Side-chain replacements in a nanobody against glycine cleavage system H protein

The target is a bacterial glycine cleavage system H protein: MRPQDRSYLESHEWALLEDNIAIIGITDFAVEQLGELVFLELPETGITVDRGDTLGEIESVKAVSEFYSPVAGTVTEVNAGLPDALEPLQENPLDKGWLVKIQVQDATAVEGLLDAAGYEEVVSTQS

The starting nanobody, numbered sequentially along its chain, is: QVQLQESGGGLVQAGGSLRLSCAASGYTVSKVAMGWYRQAPGKEREFVAAILSLGRTLYADSVKGRFTISRDNAKNTVYLQMNSLKPEDTAVYYCAASLFSVLRPDYWGQGTQVTVSS

Structure prediction before any mutation:
């Protein structure tokens, strides 16, 4: 069971809400499906996104993927060192490999997203 | 509900052109990776082309320079312009939407037949 402290999308993003900041990343399942990572493009800070908007791109030796925002809000921080050194994303996508931080209005920002059990169901259907 | 409907297939002579269309409903084509895949008789379905939500395009080596993927956001439609068609392009062509990787599309259309005669 993946961490229960956060919400998930069926597109394999996670959102960890701490106060009014949503920390966003991709899951270990997503990294496993991609394989060896070679490229990451993060958004600029200050942009405003809606739930489901594209935040950036991730590329591996075998696949190209996009990652999407689980929440609406304003991008306030990106993991700026990550495009130059992908190891934290490759090896620790649920913690050190976080991608962006999004300022949201309140806890309703994650309503309707999958919990960990719902995400495990998604993984079981794609394995 | 996401639905994808291909059209524009048919019979064409080698060297000719066709334009395939994929009308989407239940989802916005500019918000995900949209792609074209094809399956010839007795072969596995293979990637042809994709357009990512931010506009980057990708092509299989076998179609580079001959095929162009594009989209019309106002019509919520993706196109595949196929020029200089060859008999080996004969296949059922599928439109697909990928929430994560273009290697594993999540939603598929029903397919449209393209037949290229020599």
């Amino acid at each position: 069971m993946r961490p229960q402290d956060r919400s998930y999308l069926e597109s394999h993003e996670w959102a960890l809400l701490e106060d009014n900041i949503a920390i966003i990343g991709i899951t270990d399942f997503a990294v496993e499906q991609l394989g060896e990572l070679v490229f990451l493009e993060l958004p600029e800070t200050g942009i405003t996104v809606d739930r489901g908007d594209t935040l950036g791109e991730i590329e591996s030796v075998k696949a190209v993927s996009e990652f999407y925002s689980p929440v609406a809000g304003t991008v306030t921080e990106v993991n700026a060192g990550l495009p130059d050194a992908l190891e934290p994303l490759q090896e620790n996508p649920l913690d050190k490999g976080w991608l962006v931080k999004i300022q949201v209005q309140d806890a309703t920002a994650v309503e309707g997203l999958l919990d960990a059990a719902g995400y495990e169901e998604v993984v079981s259907t794609q394995s | 509900q996401v639905q994808l409907q291909e059209s524009g297939g048919g019979l064409v002579q080698a060297g000719g052109s066709l334009r395939l269309s994929c009308a989407a409903s239940g989802y916005t084509v500019s918000k995900v990776a949209m792609g074209w895949y094809r399956q010839a008789p007795g072969k596995e379905r293979e990637f042809v082309a994709a357009i990512l939500s931010l506009g980057r395009t990708l092509y299989a080596d076998s179609v580079k320079g001959r095929f162009t993927i594009s989209r019309d956001n106002a019509k919520n439609t993706v196109y595949l312009q196929m020029n200089s068609l060859k008999p080996e392009d004969t296949a059922v062509y599928y439109c697909a939407a990928s929430l994560f990787s273009v290697l594993r599309p999540d939603y598929w259309g029903q397919g449209t037949q393209v037949t290229v005669s020599s």

All structures and binding outcomes described here are computed by a model rather than measured.

The first variant combines S53P in CDR2 with D106E in CDR3 and is predicted to bind worse than the starting design. Binder S53 hydrogen bonds to target T54 and E66, and also reaches E66 through its backbone, while D106 only grazes target Q126. The variant cannot be placed reliably on the target. Proline has neither a hydroxyl nor a backbone NH, making it the likelier cause, though the pair does not prove this. The starting design remains the current lead.

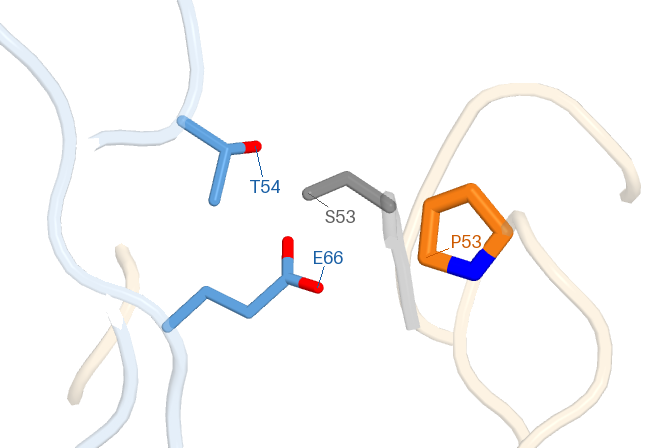
S53P beside target T54 and E66, with the old side chain in gray, the new one in orange and target residues in blue. In every panel, a dashed line is a polar contact in that particular model; only those that persist from model to model count as bonds in the text.

Replacing a CDR3 residue alone, F100W, is predicted to be deleterious. Binder F100 rests against target H12, A30, L34 and S65, and its backbone hydrogen bonds to S65. With tryptophan, the model finds no convincing binding arrangement. The larger indole ring may not fit the space that accommodates a phenyl ring, and F100 stays.

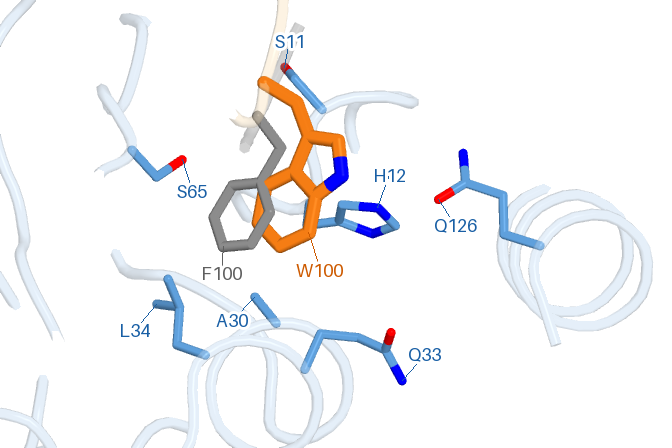
F100W with target H12, A30, L34 and S65.

A variant carrying L99K and D106G, both in CDR3, is inferior by the score. In the current lead, binder L99 lies against target S11 and D106 sits at the fringe of the interface. Lysine adds a charge and glycine adds backbone flexibility, but the variant's position on the target is too uncertain to show which matters. Neither is retained.

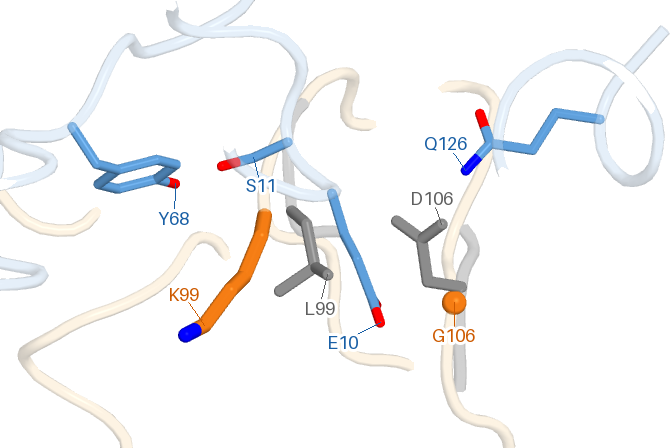
L99K and D106G with target E10, S11, Y68 and Q126.

With L52I in CDR2 and L99F in CDR3, the nanobody is less likely to bind, by the model. The original leucines touch target E66 and S11, respectively. Both replacements stay hydrophobic but change shape, one branching closer to the backbone and the other adding a ring. No dependable complex emerges to explain the result, and the current lead is unchanged.

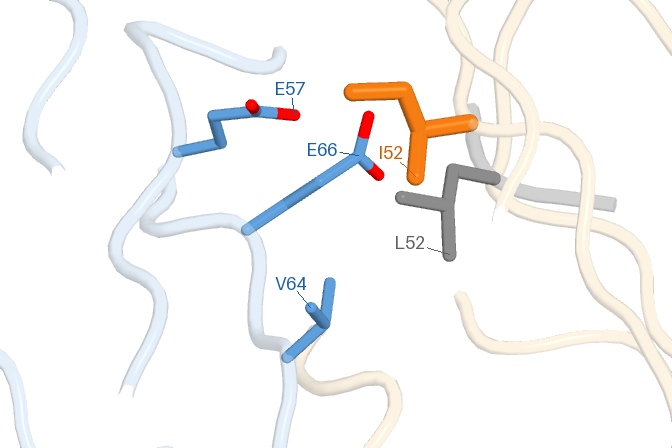
L52I with target E57, V64 and E66.

The CDR2 pair L52D and L54I is predicted to bind worse. Binder L52 lies against target E66, while L54 touches T54 and makes a backbone hydrogen bond to E66. The model cannot settle on a placement for the variant. Aspartate would put a negative charge beside a glutamate, so repulsion is plausible, although isoleucine may contribute too. Both are discarded.

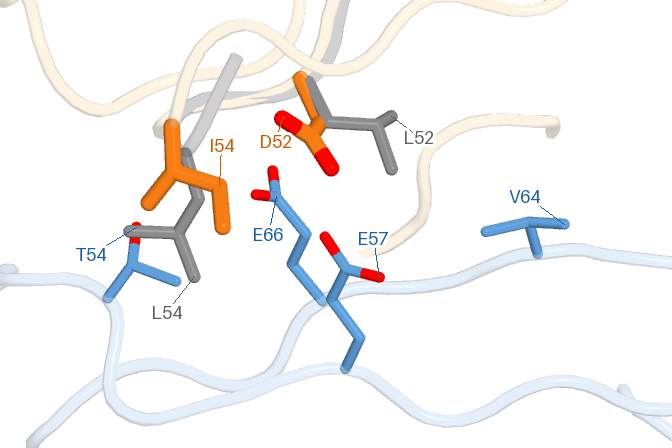
L52D and L54I, laid onto the earlier design's pose, with target T54, E57, V64 and E66.

Combining L52A with L58R, also in CDR2, gives a variant that is inferior by the score. The two binder leucines cover target E66 and V64, and without them the modelled complex is unreliable. Alanine offers less surface, and arginine brings a charge toward a nonpolar valine. Either could be costly, and both leucines stay.

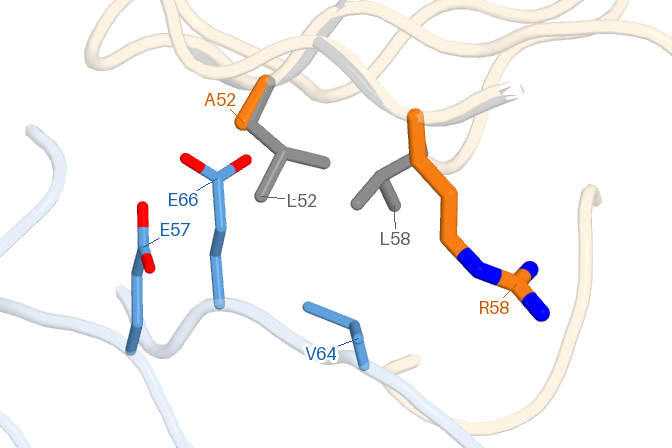
L52A and L58R, laid onto the earlier design's pose, with target E57, V64 and E66.

Together, L54F in CDR2 and F100P in CDR3 are predicted to be deleterious. Binder L54 contacts target T54, and F100 occupies the patch around H12, A30 and L34. The variant has no well-defined placement. Proline removes both the aromatic ring and the backbone NH at position 100, which could account for the loss and leaves the effect of L54F unknown. The starting design is still the current lead.

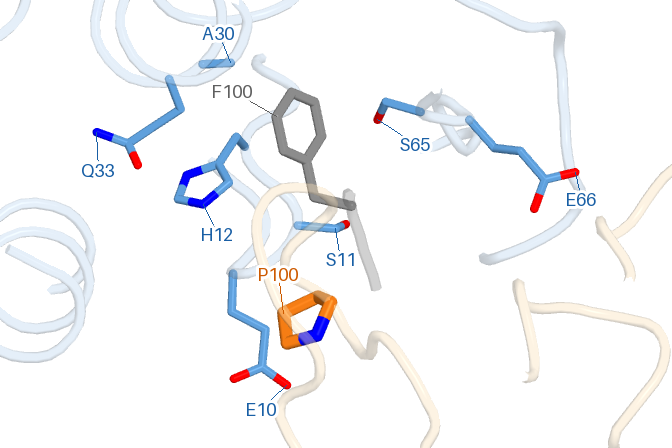
F100P, laid onto the earlier design's pose, with target H12, A30, Q33 and S65.

The CDR3 replacements L99R and L103Q yield a variant predicted to bind far better. Binder L99 touched target S11, whereas R99 forms a salt bridge with E10. Binder L103 lay against target K62 and A63; Q103 keeps the A63 contact and hydrogen bonds to the backbone of V64. Neighboring binder V102 also gains a backbone-to-backbone hydrogen bond with V64.

These polar side chains seem to find partners that leucine cannot use, though their contributions cannot be separated. The earlier variant containing L99K cautions against crediting positive charge alone. Both replacements enter the current lead.

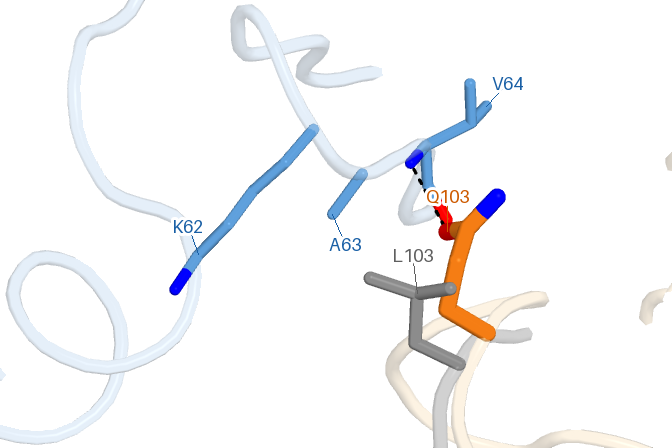
L103Q with target K62, A63 and V64.

Adding A33Y in CDR1 and F100W in CDR3 makes the nanobody much less likely to bind, by the model. In the current lead, both binder positions make backbone hydrogen bonds to target E66, and the F100 ring touches H12, A30, Q33, L34 and S65. With two bulkier residues, the placement becomes uncertain, perhaps through crowding. F100W was already unfavorable alone, so little can be concluded about tyrosine. Neither is kept.

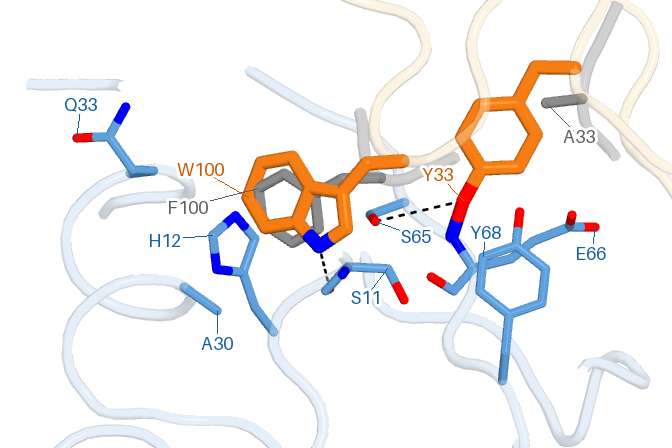
A33Y and F100W with target H12, A30, Q33, S65, E66 and Y68.

A variant with L52Y and S53T in CDR2 is far inferior by the score. Binder L52 touches target E57 and V64 in the current lead; Y52 instead touches V64 and E66 and hydrogen bonds to the V64 backbone. Binder T53 preserves the serine's hydrogen bonds and adds packing against E66.

The losses lie elsewhere: binder L58 leaves target V64, and A33 and F100 lose their backbone hydrogen bonds to E66. The larger side chains may gain local contacts by displacing their neighbors. The current lead stands.

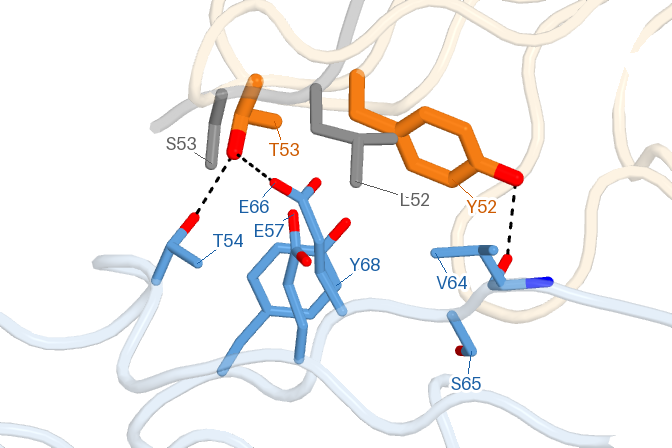
L52Y and S53T with target T54, E57, V64 and E66.

The single CDR3 replacement S101M is predicted to be beneficial. Binder S101 only brushes target A63, V64 and S65, while methionine reaches Q33 and L34 and settles against A63. Its long, flexible, nonpolar side chain probably fills space that serine leaves empty, bridging the target's helix and strand. The backbone hydrogen bond between binder F100 and target E66 is lost, but the exchange appears worthwhile, and M101 joins the current lead.

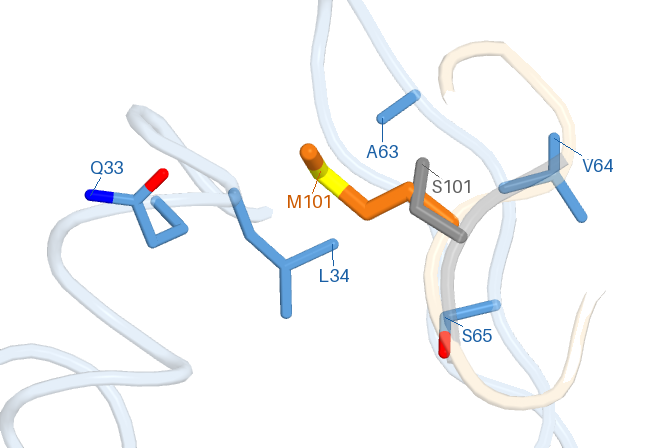
S101M with target Q33, L34, A63, V64 and S65.

With A33I in CDR1 and L54F in CDR2, the variant is superior by the score. Binder A33 now has only marginal contact with target E66 and Y68, whereas I33 rests against S65 and E66. Binder F54 extends the leucine's contact with target T54 to L55. Elsewhere in the binder, S53 draws against T54, R99 touches Y68 and hydrogen bonds to the G52 backbone, and F100 gives up its packing against S65.

Larger hydrophobic side chains plausibly cover the target's strands more fully, though the credit belongs to the pair. The result also points to F100P as the problem in the earlier variant containing L54F. This variant becomes the current lead.

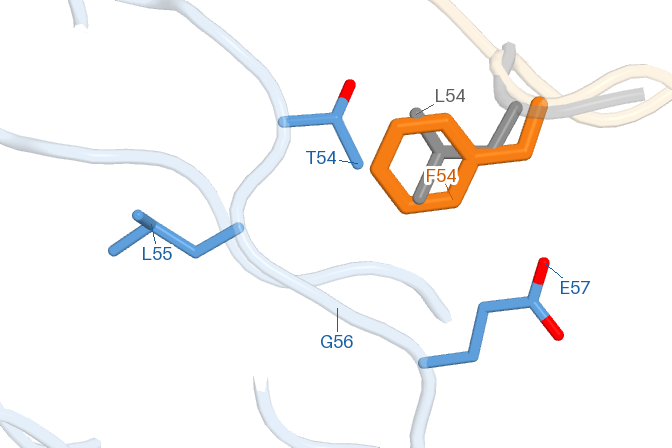
L54F with target T54, L55, G56 and E57.

The combination of F54V in CDR2 and R104T in CDR3 is predicted to bind worse. Binder F54 covers target T54 and L55, but valine only skims the surface. Binder R104 hydrogen bonds to target Q33, while threonine makes no lasting contact. Binder I33 and S53 also lose packing against S65 and T54, respectively. Both new side chains seem too short to reach their partners, and neither is adopted.

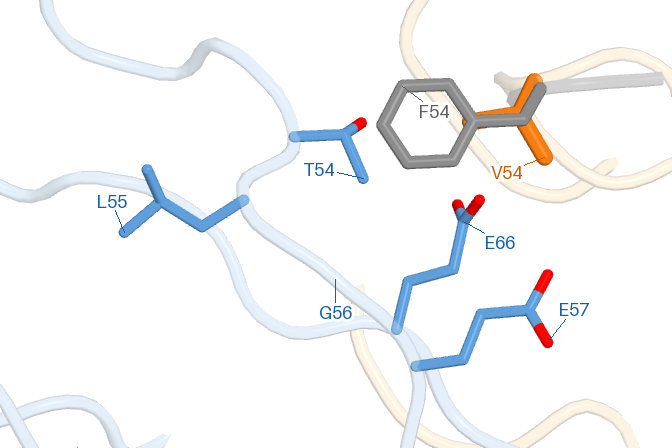
F54V with target T54, L55, E57 and E66.

On its own, I33S in CDR1 is predicted to be strongly deleterious. Serine trades the isoleucine's packing against target S65 and E66 for a hydrogen bond to E66. Binder F100 regains contact with S65 but loses its backbone hydrogen bond to E66, which had returned in the current lead. Binder S53 and V102 also lose packing against T54 and V64. Nonpolar bulk at position 33 appears to support the surrounding interface better than a small polar group does, so I33 stays.

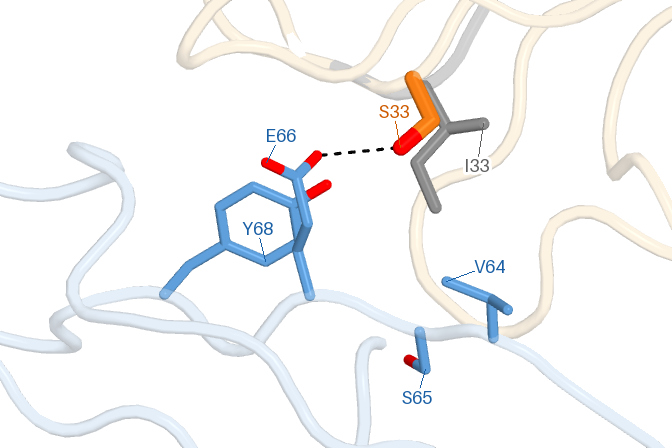
I33S with target V64, S65, E66 and Y68.

A variant bearing R99L and R104D in CDR3 is much less likely to bind, by the model. Binder R99 hydrogen bonds to the backbone of target G52 and lies against Y68, whereas leucine only grazes E10, S11 and Y68. Aspartate at 104 loses the arginine's hydrogen bond to target Q33 and finds no steady partner. Binder F100 again touches S65, without making up the difference. Removing two long, positive side chains and adding a negative one probably suits this acidic target poorly, although the individual costs are unknown. Both arginines are retained.

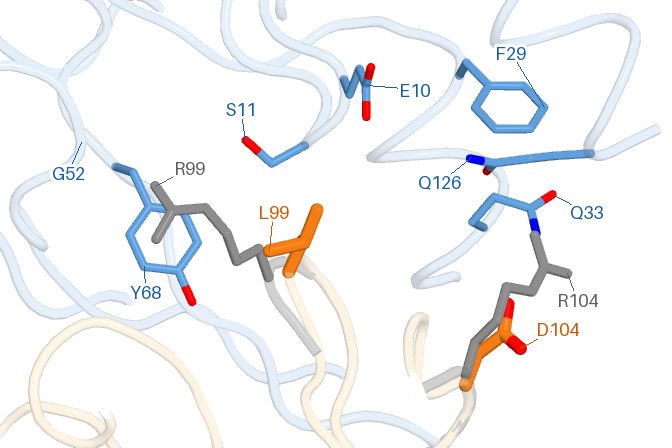
R99L and R104D with target E10, S11, Q33, G52 and Y68.

The best design overall carries A33I, L54F, L99R, S101M and L103Q. It has a confidently modelled interface and is predicted to bind far better than the starting nanobody.

Its sequence is: QVQLQESGGGLVQAGGSLRLSCAASGYTVSKVIMGWYRQAPGKEREFVAAILSFGRTLYADSVKGRFTISRDNAKNTVYLQMNSLKPEDTAVYYCAASRFMVQRPDYWGQGTQVTVSS

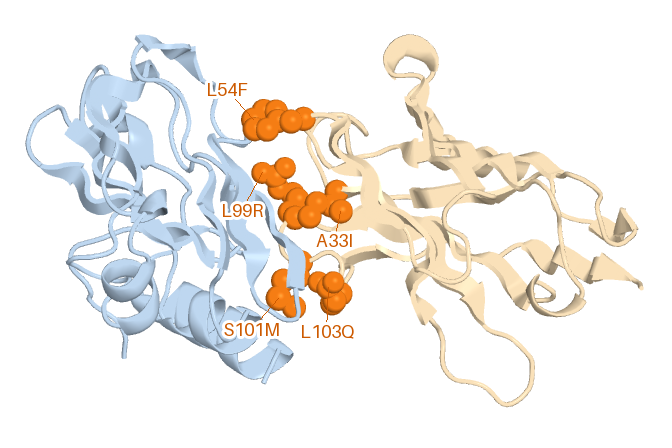
The final complex, with the target in pale blue, the binder in pale orange and side chains that differ from the start as orange spheres.

The predictions favor a binder that follows the target strand from A63 to E66 with backbone hydrogen bonds and close nonpolar contacts. Binder F100 and V102 pair with this strand's backbone, and the polar Q103 hydrogen bonds to it at V64. The phenyl ring of F100 and the flexible M101 cover the adjoining patch around target Q33 and L34. Hydrophobic side chains also suit binder positions 33, 52, 54 and 58, with isoleucine against target S65 and E66, phenylalanine over T54 and L55, and leucines beside E57 and V64.

Around these contacts, the favored design keeps the small hydroxyl of S53 for target T54 and E66. It meets target D53 with K31 and the acidic pair E57 and E59 with R56, while long arginines at 99 and 104 reach target G52, Y68 and Q33.

The clearest replacements to avoid, according to the predictions, are tryptophan at binder position 100 and serine at 33, each unfavorable alone. Paired replacements also argue, less directly, against proline at 53 or 100, departures from leucine at 52, acidic residues at 52 or 104, and shorter side chains at 54, 99 or 104.